Nanobody variants against ribosomal protein bL21

The target is large ribosomal subunit protein bL21: MYAVVKTGGKQYKVAAGEKLKVEQIPADVGAEITLDQVLAVGAGDQLKVGAPLVSGAAVKATVISHGRHDKVKIFKMRRRKHYQKHQGHRQNYTELRIDSIVA

The starting nanobody, numbered sequentially rather than by an antibody scheme: QVQLQESGGGLVQPGGSLRLSCAASGFTSDDLLDSWVRQAPGEGREWVSVIFTAIDFTYYVDSVKGRFTIARDNVKNTLYLLMDSLKSDDTAVYYCAKIAFDDYGEVYAYWGQGTQVTVSS

Folding the sequences together gives this model.
Amino acid sequence: MYAVVKTGGKQYKVAAGEKLKVEQIPADVGAEITLDQVLAVGAGDQLKVGAPLVSGAAVKATVISHGRHDKVKIFKMRRRKHYQKHQGHRQNYTELRIDSIVA
Amino acid sequence: QVQLQESGGGLVQPGGSLRLSCAASGFTSDDLLDSWVRQAPGEGREWVSVIFTAIDFTYYVDSVKGRFTIARDNVKNTLYLLMDSLKSDDTAVYYCAKIAFDDYGEVYAYWGQGTQVTVSS
Repeated sequence: MYAVVKTGGKQYKVAAGEKLKVEQIPADVGAEITLDQVLAVGAGDQLKVGAPLVSGAAVKATVISHGRHDKVKIFKMRRRKHYQKHQGHRQNYTELRIDSIVA
Repeated sequence: QVQLQESGGGLVQPGGSLRLSCAASGFTSDDLLDSWVRQAPGEGREWVSVIFTAIDFTYYVDSVKGRFTIARDNVKNTLYLLMDSLKSDDTAVYYCAKIAFDDYGEVYAYWGQGTQVTVSS
């Protein structure tokens, strides 16, 4: 069984026992959270698709850690002014363990 | 205003092929999933194929695996269903459906009018 969920403006395909990094969620490490924006639930060869969300579906997860993604270097050069601008962009993430899918 | 318009249906012999198209207008870049759904007379709706916009995952119902291909052209904002090796059991009205954000940031489901596919000798 798997679910496709939306959290923090992004989509994830998840199954029980998996770990994943999602957009930062304001919850303490060890907290149980519920992801209820479920777009679809798959079981075997069948897929239940939301209209627009799957009613009564939820994903239960535990917060493992918080962190930041690796830097992405941005190099810019302008015709009128020659300069190098190195800008690291980091986004905070929350690592979750998927405990169960309620469907 | 969001609109979906299907085309490409018709009458075809068993073993034949069709290409369905779904032109979308009025959508933002916040699409969540696109799908083809079919309904035969007197039957419920069946999700034939689903493509998610932000993950590398495509679903096909077992009865069409290996025969149908869903594809999305983001430049033309058009969804396709390539249907090969058609069988009489594929006869249905085919709908394009999309889940996306509306103008207020709420998740909403949108449906086209449908296009008839008839597989008959």

All structures and binding changes here are computed predictions, not measurements.

Round 1. Binder Leu33, in CDR1, rests against target Val49. Is the effect of Leu33 to Glu on predicted affinity enhancing, neutral or detrimental?

Result: Neutral. Glu33 only grazes target Gln11, Leu39, Val49 and Gly50, so the leucine's packing seems dispensable. The starting design remains the reference, the best so far, on which each new variant is built.

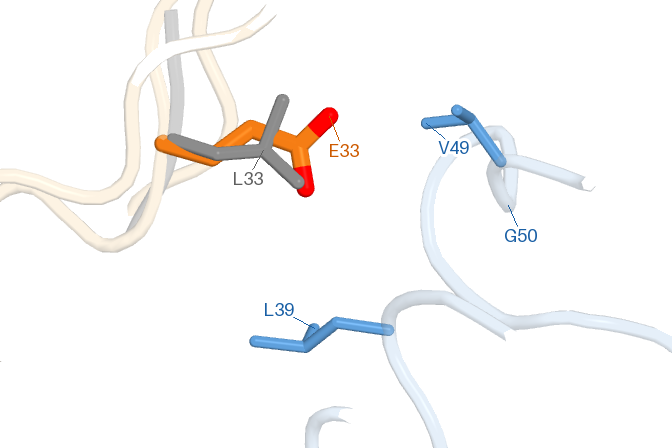
Leu33 to Glu, with the old side chain gray, the new one orange, and target Leu39, Val49 and Gly50 blue. Here and below, any dashes link polar atoms that lie close in one sampled model; some don't hold up in repeat predictions, and the text doesn't count them.

Round 2. In the binder's CDR3, Val107 packs against target Pro52, which Tyr108 just brushes. Are Val107 to Ile and Tyr108 to Glu together favourable or unfavourable for predicted binding?

Result: Favourable, and both mutations enter the reference. Ile107 reaches target Leu53 as well as Pro52, while Glu108 stays peripheral. Fuller hydrophobic coverage of this loop may help, though neither mutation can be credited alone.

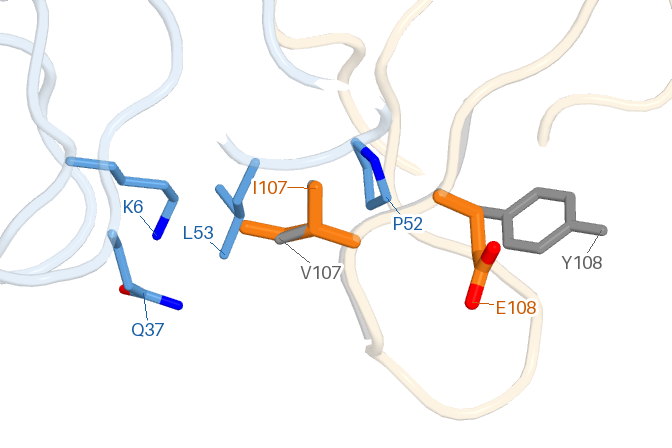
Val107 to Ile and Tyr108 to Glu, with target Lys6, Gln37, Pro52 and Leu53.

Round 3. Binder Ile107 now lies against target Pro52 and Leu53. Is modelled binding enhanced by Ile107 to Trp?

Result: No, greatly diminished. Trp107 keeps both contacts and adds target Lys6, Gln37 and Leu39, but binder Ile99 loses target Gly50. The bulky ring may disturb how CDR3 sits.

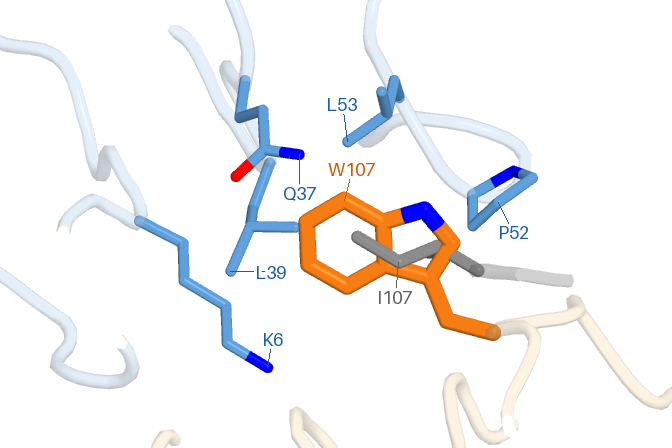
Ile107 to Trp, with target Lys6, Gln37, Leu39, Pro52 and Leu53.

Round 4. Binder Thr53, in CDR2, hydrogen-bonds to Gln11 on a target strand. Does Thr53 to Glu improve or worsen predicted binding?

Result: Improves it, and Glu53 is carried forward. It has no stable target contact, and binder Ala54 eases off target Gln11, while binder Phe52 gains target Leu47. These contacts do not clearly explain the gain.

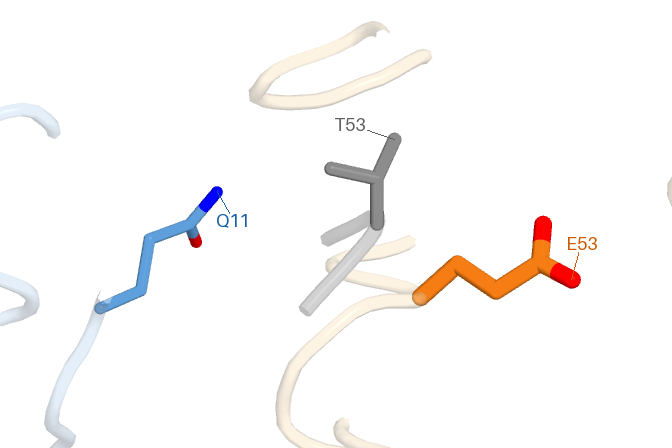
Thr53 to Glu, with target Gln11.

Round 5. Binder Ile99, in CDR3, sits against target loop residues Gly50 and Pro52. After Ile99 to Arg, is the nanobody expected to bind more or less avidly?

Result: Less avidly, it seems. Arg99 still meets target Pro52 and hydrogen-bonds to the Gly50 backbone. That bond probably fails to repay the cost of placing a charge against a largely nonpolar loop.

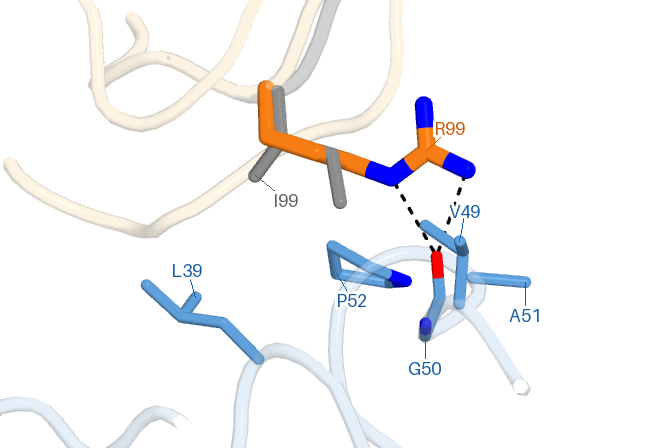
Ile99 to Arg, with target Leu39, Val49, Gly50, Ala51 and Pro52.

Round 6. Binder Phe101, in CDR3, leans on Lys6 in a target strand. What does Phe101 to Glu do to computed affinity?

Result: Raises it, and Glu101 joins the reference. It preserves the packing against target Lys6 and adds a salt bridge, suggesting that this lysine is better matched by an opposite charge than by a ring.

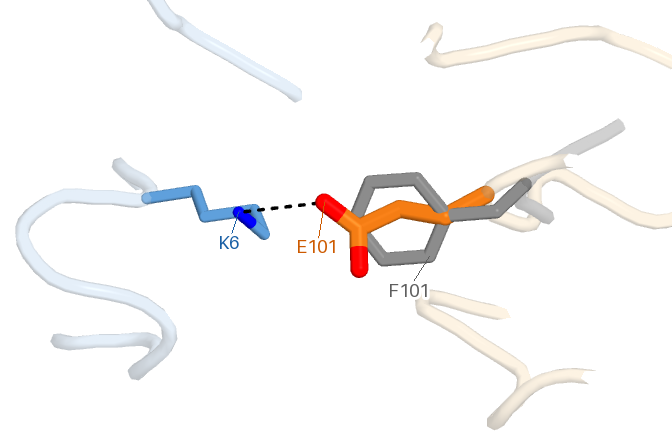
Phe101 to Glu, with target Lys6.

Round 7. Binder Tyr59, in CDR2, hydrogen-bonds to the backbone of target Asp45 and packs against Leu47. Is Tyr59 to Gly enhancing, neutral or detrimental for predicted affinity?

Result: Detrimental. Gly59 only skims target Tyr2 and Leu47, and several other contacts rearrange. Losing both the ring's packing and its hydrogen bond is the likely cause.

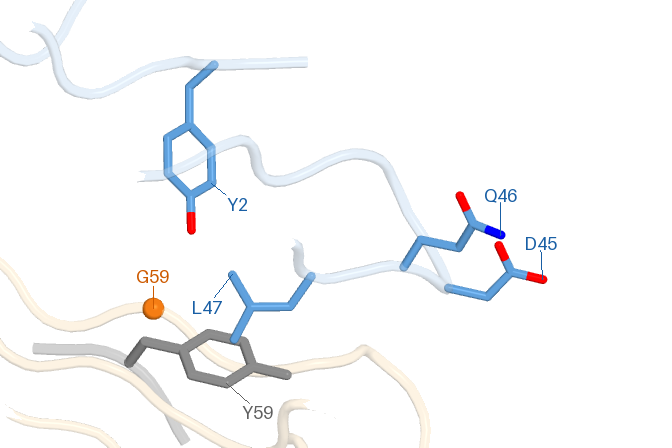
Tyr59 to Gly, with target Tyr2, Asp45, Gln46 and Leu47.

Round 8. Binder Glu101 pairs with target Lys6, while binder Glu108 hardly reaches target Pro52. Are Glu101 to Asp and Glu108 to Leu together favourable or unfavourable for modelled binding?

Result: Neither; the pair looks neutral, and the reference stands. Asp101 retains the salt bridge and Leu108 remains at the fringe. Unless the effects cancel, either acid serves at 101 and position 108 needs no charge.

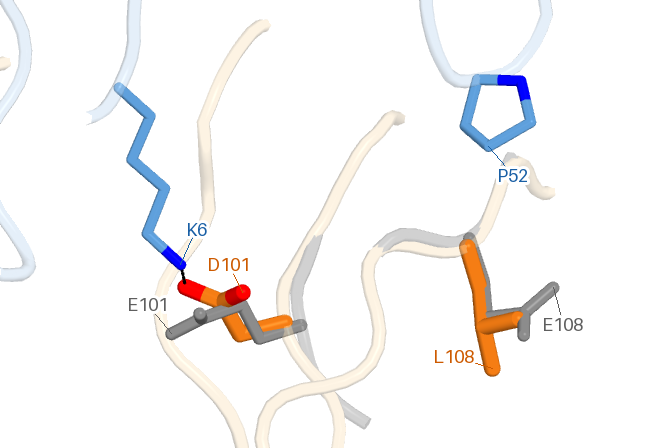
Glu101 to Asp and Glu108 to Leu, with target Lys6 and Pro52.

Round 9. Binder Ile107 covers target Pro52 and Leu53. Does Ile107 to Met enhance predicted binding?

Result: No, it is essentially unaltered, so Ile107 stays. Met107 holds both contacts and adds target Gln37, while binder Ala109 loses target Pro52. A flexible hydrophobic chain apparently fits where rigid tryptophan does not.

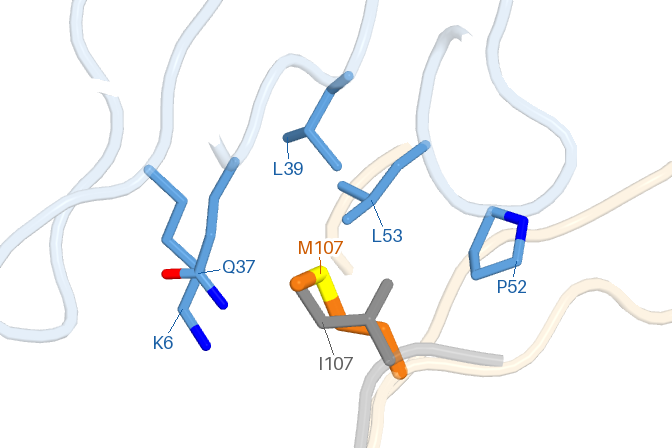
Ile107 to Met, with target Lys6, Gln37, Leu39, Pro52 and Leu53.

Round 10. Binder Ala54, in CDR2, makes only glancing contact with target Gln11. Does Ala54 to Thr improve or worsen computed binding?

Result: Worsens it. Thr54 hydrogen-bonds to the backbone of target Gln11, but binder Phe52 loses target Leu47. The branched side chain may nudge CDR2 out of its preferred position.

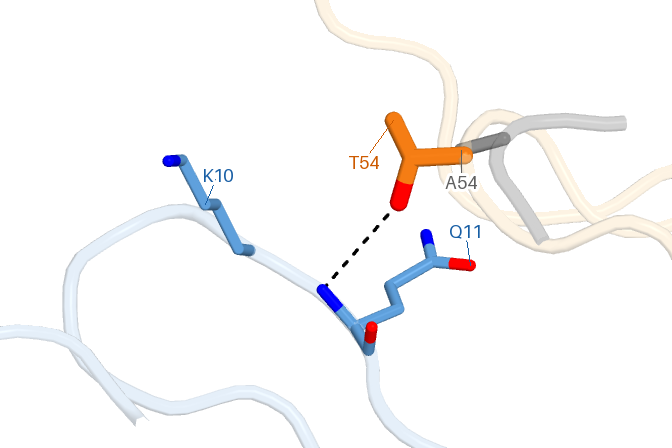
Ala54 to Thr, with target Lys10 and Gln11.

Round 11. Binder Tyr104, in CDR3, has no lasting contact with the target. After Tyr104 to Asp, is the nanobody predicted to bind more or less avidly?

Result: Apparently neither, and the reference is unchanged. Asp104 does not engage the target either, which probably explains the indifference.

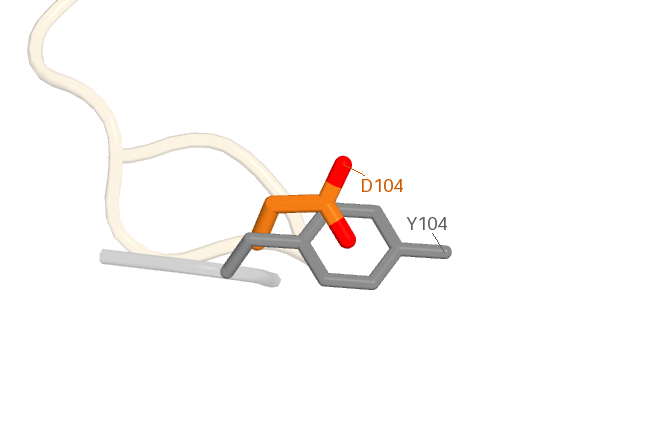
Tyr104 to Asp, with no target residue near enough to draw.

Round 12. Binder Ala109, in CDR3, touches target Pro52. What does Ala109 to Ile do to expected affinity?

Result: Leaves it alone, so Ala109 stays. Ile109 meets target Ala51 as well as Pro52, while binder Ile99 loses target Gly50. The extra bulk may simply trade one contact for another.

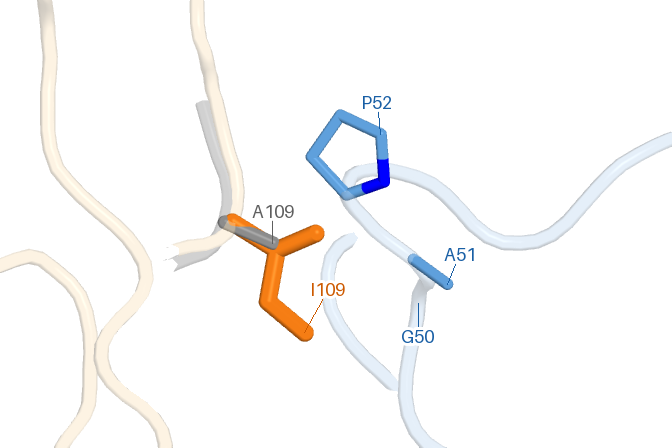
Ala109 to Ile, with target Gly50, Ala51 and Pro52.

Round 13. Binder Ile55, in CDR2, nestles against target strand residues Val4, Gln11, Tyr12 and Lys13. Is the predicted effect of Ile55 to Phe on affinity enhancing, neutral or detrimental?

Result: Detrimental. Phe55 touches the same residues, while contacts shift at binder Phe52, Ala54 and Ile107. The cause is unclear, though a broad ring may fit these strands less comfortably than a compact, branched chain.

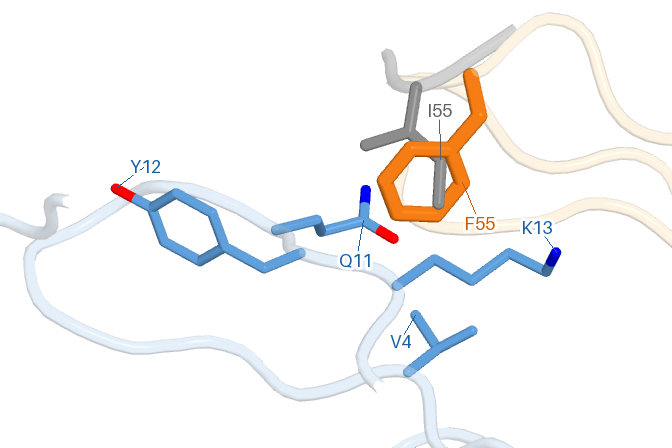
Ile55 to Phe, with target Val4, Gln11, Tyr12 and Lys13.

Round 14. Binder Phe57, in CDR2, lies across target Tyr2, Val4 and Lys13, and binder Glu101 forms the salt bridge to target Lys6. Are Phe57 to Leu and Glu101 to Phe together favourable or unfavourable for predicted binding?

Result: Strongly unfavourable. The variant cannot be placed reliably on the target, so its contacts are unknown. Phe101 undoes round 6, and losing the ring at 57 probably adds to the damage, although Leu57 is not tested alone.

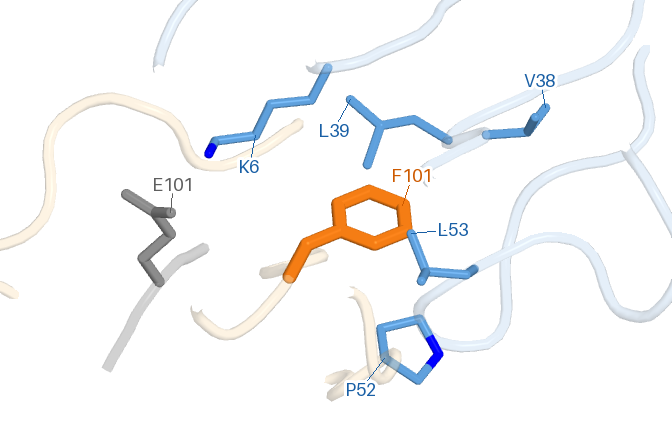
Glu101 to Phe, with the variant overlaid on the reference pose beside target Lys6, Val38, Leu39, Pro52 and Leu53.

Round 15. Binder Tyr59 engages target Leu47 and the Asp45 backbone. Is computed binding enhanced by Tyr59 to Val?

Result: No, diminished. Val59 still meets target Leu47 but lacks the hydrogen bond, and binder Phe52 and Asp62 lose their packing against target Leu47 and Asp45, respectively. Together with the glycine variant, this suggests that tyrosine's reach and hydroxyl matter.

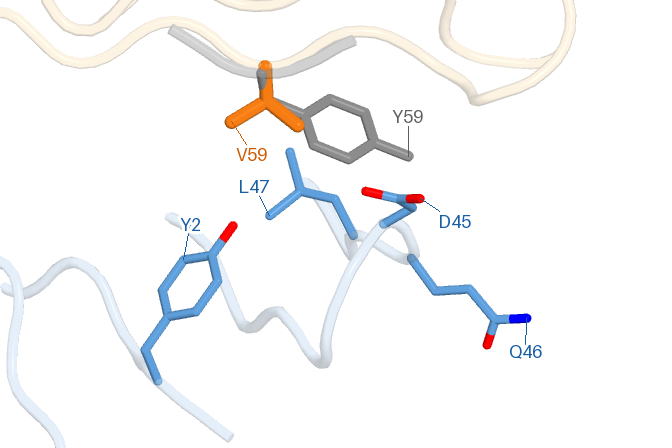
Tyr59 to Val, with target Tyr2, Asp45, Gln46 and Leu47.

Round 16. Binder Glu101 both lies against target Lys6 and pairs with its charge. Does Glu101 to Trp improve or worsen modelled binding?

Result: Worsens it. Trp101 keeps the packing without the salt bridge, and binder Ile107 loses target Leu53. As with phenylalanine, an aromatic ring seems a poor substitute for the acid.

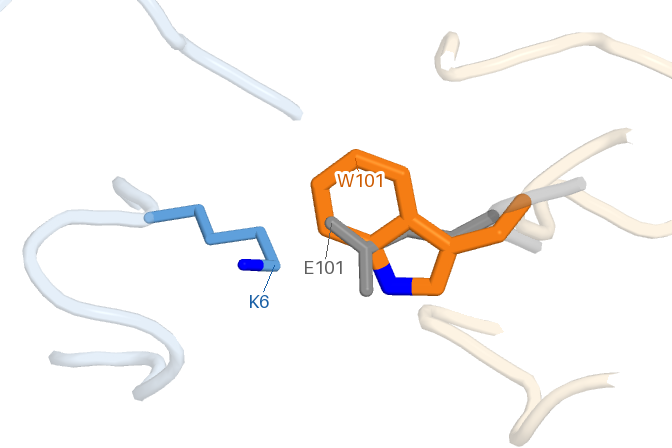
Glu101 to Trp, with target Lys6.

Round 17. Binder Phe52, in CDR2, spans target Val4, Ala40 and Leu47. After Phe52 to Ile, is the nanobody expected to bind more or less avidly?

Result: Apparently neither, so Phe52 stays. Ile52 keeps only target Val4, but binder Phe57 picks up target Leu47, perhaps compensating for the smaller side chain.

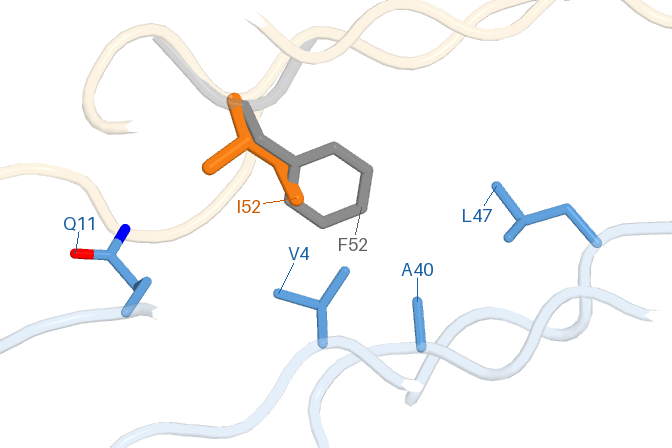
Phe52 to Ile, with target Val4, Gln11, Ala40 and Leu47.

The best design overall carries Thr53 to Glu, Phe101 to Glu, Val107 to Ile and Tyr108 to Glu. It ranks far above the start in predicted binding, and its interface is modelled with confidence.

Its sequence: QVQLQESGGGLVQPGGSLRLSCAASGFTSDDLLDSWVRQAPGEGREWVSVIFEAIDFTYYVDSVKGRFTIARDNVKNTLYLLMDSLKSDDTAVYYCAKIAEDDYGEIEAYWGQGTQVTVSS

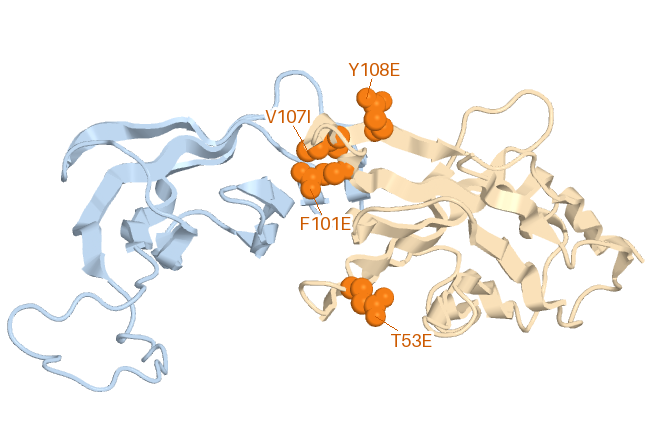
The final complex, with the target pale blue, the binder pale orange and the side chains that differ from the start as orange spheres.

What does this target want from a binder? The predictions favour hydrophobic coverage of its strands by CDR2: Ile55 and probably an aromatic residue at 57 near target Val4 and Lys13, Phe or Ile at 52, and Tyr59 reaching both target Leu47 and the Asp45 backbone. Binder Leu32, Trp47, Val50 and Asp62 also make contact, but their importance is untested.

In CDR3, the predictions favour an acid at 101 facing target Lys6, and moderately sized hydrophobic side chains on the target loop around Pro52: Ile at 99, and Ile or Met at 107. Binder positions 33, 104, 108 and 109 look tolerant, while Glu is preferred over Thr at 53 for no evident reason.

The predictions disfavour Phe at binder position 55, Trp at 107, aromatics at 101, Arg at 99, Thr at 54 and small residues at 59. Extra contacts or hydrogen bonds alone do not ensure better predicted binding; the side chain's size and charge apparently must suit the site too.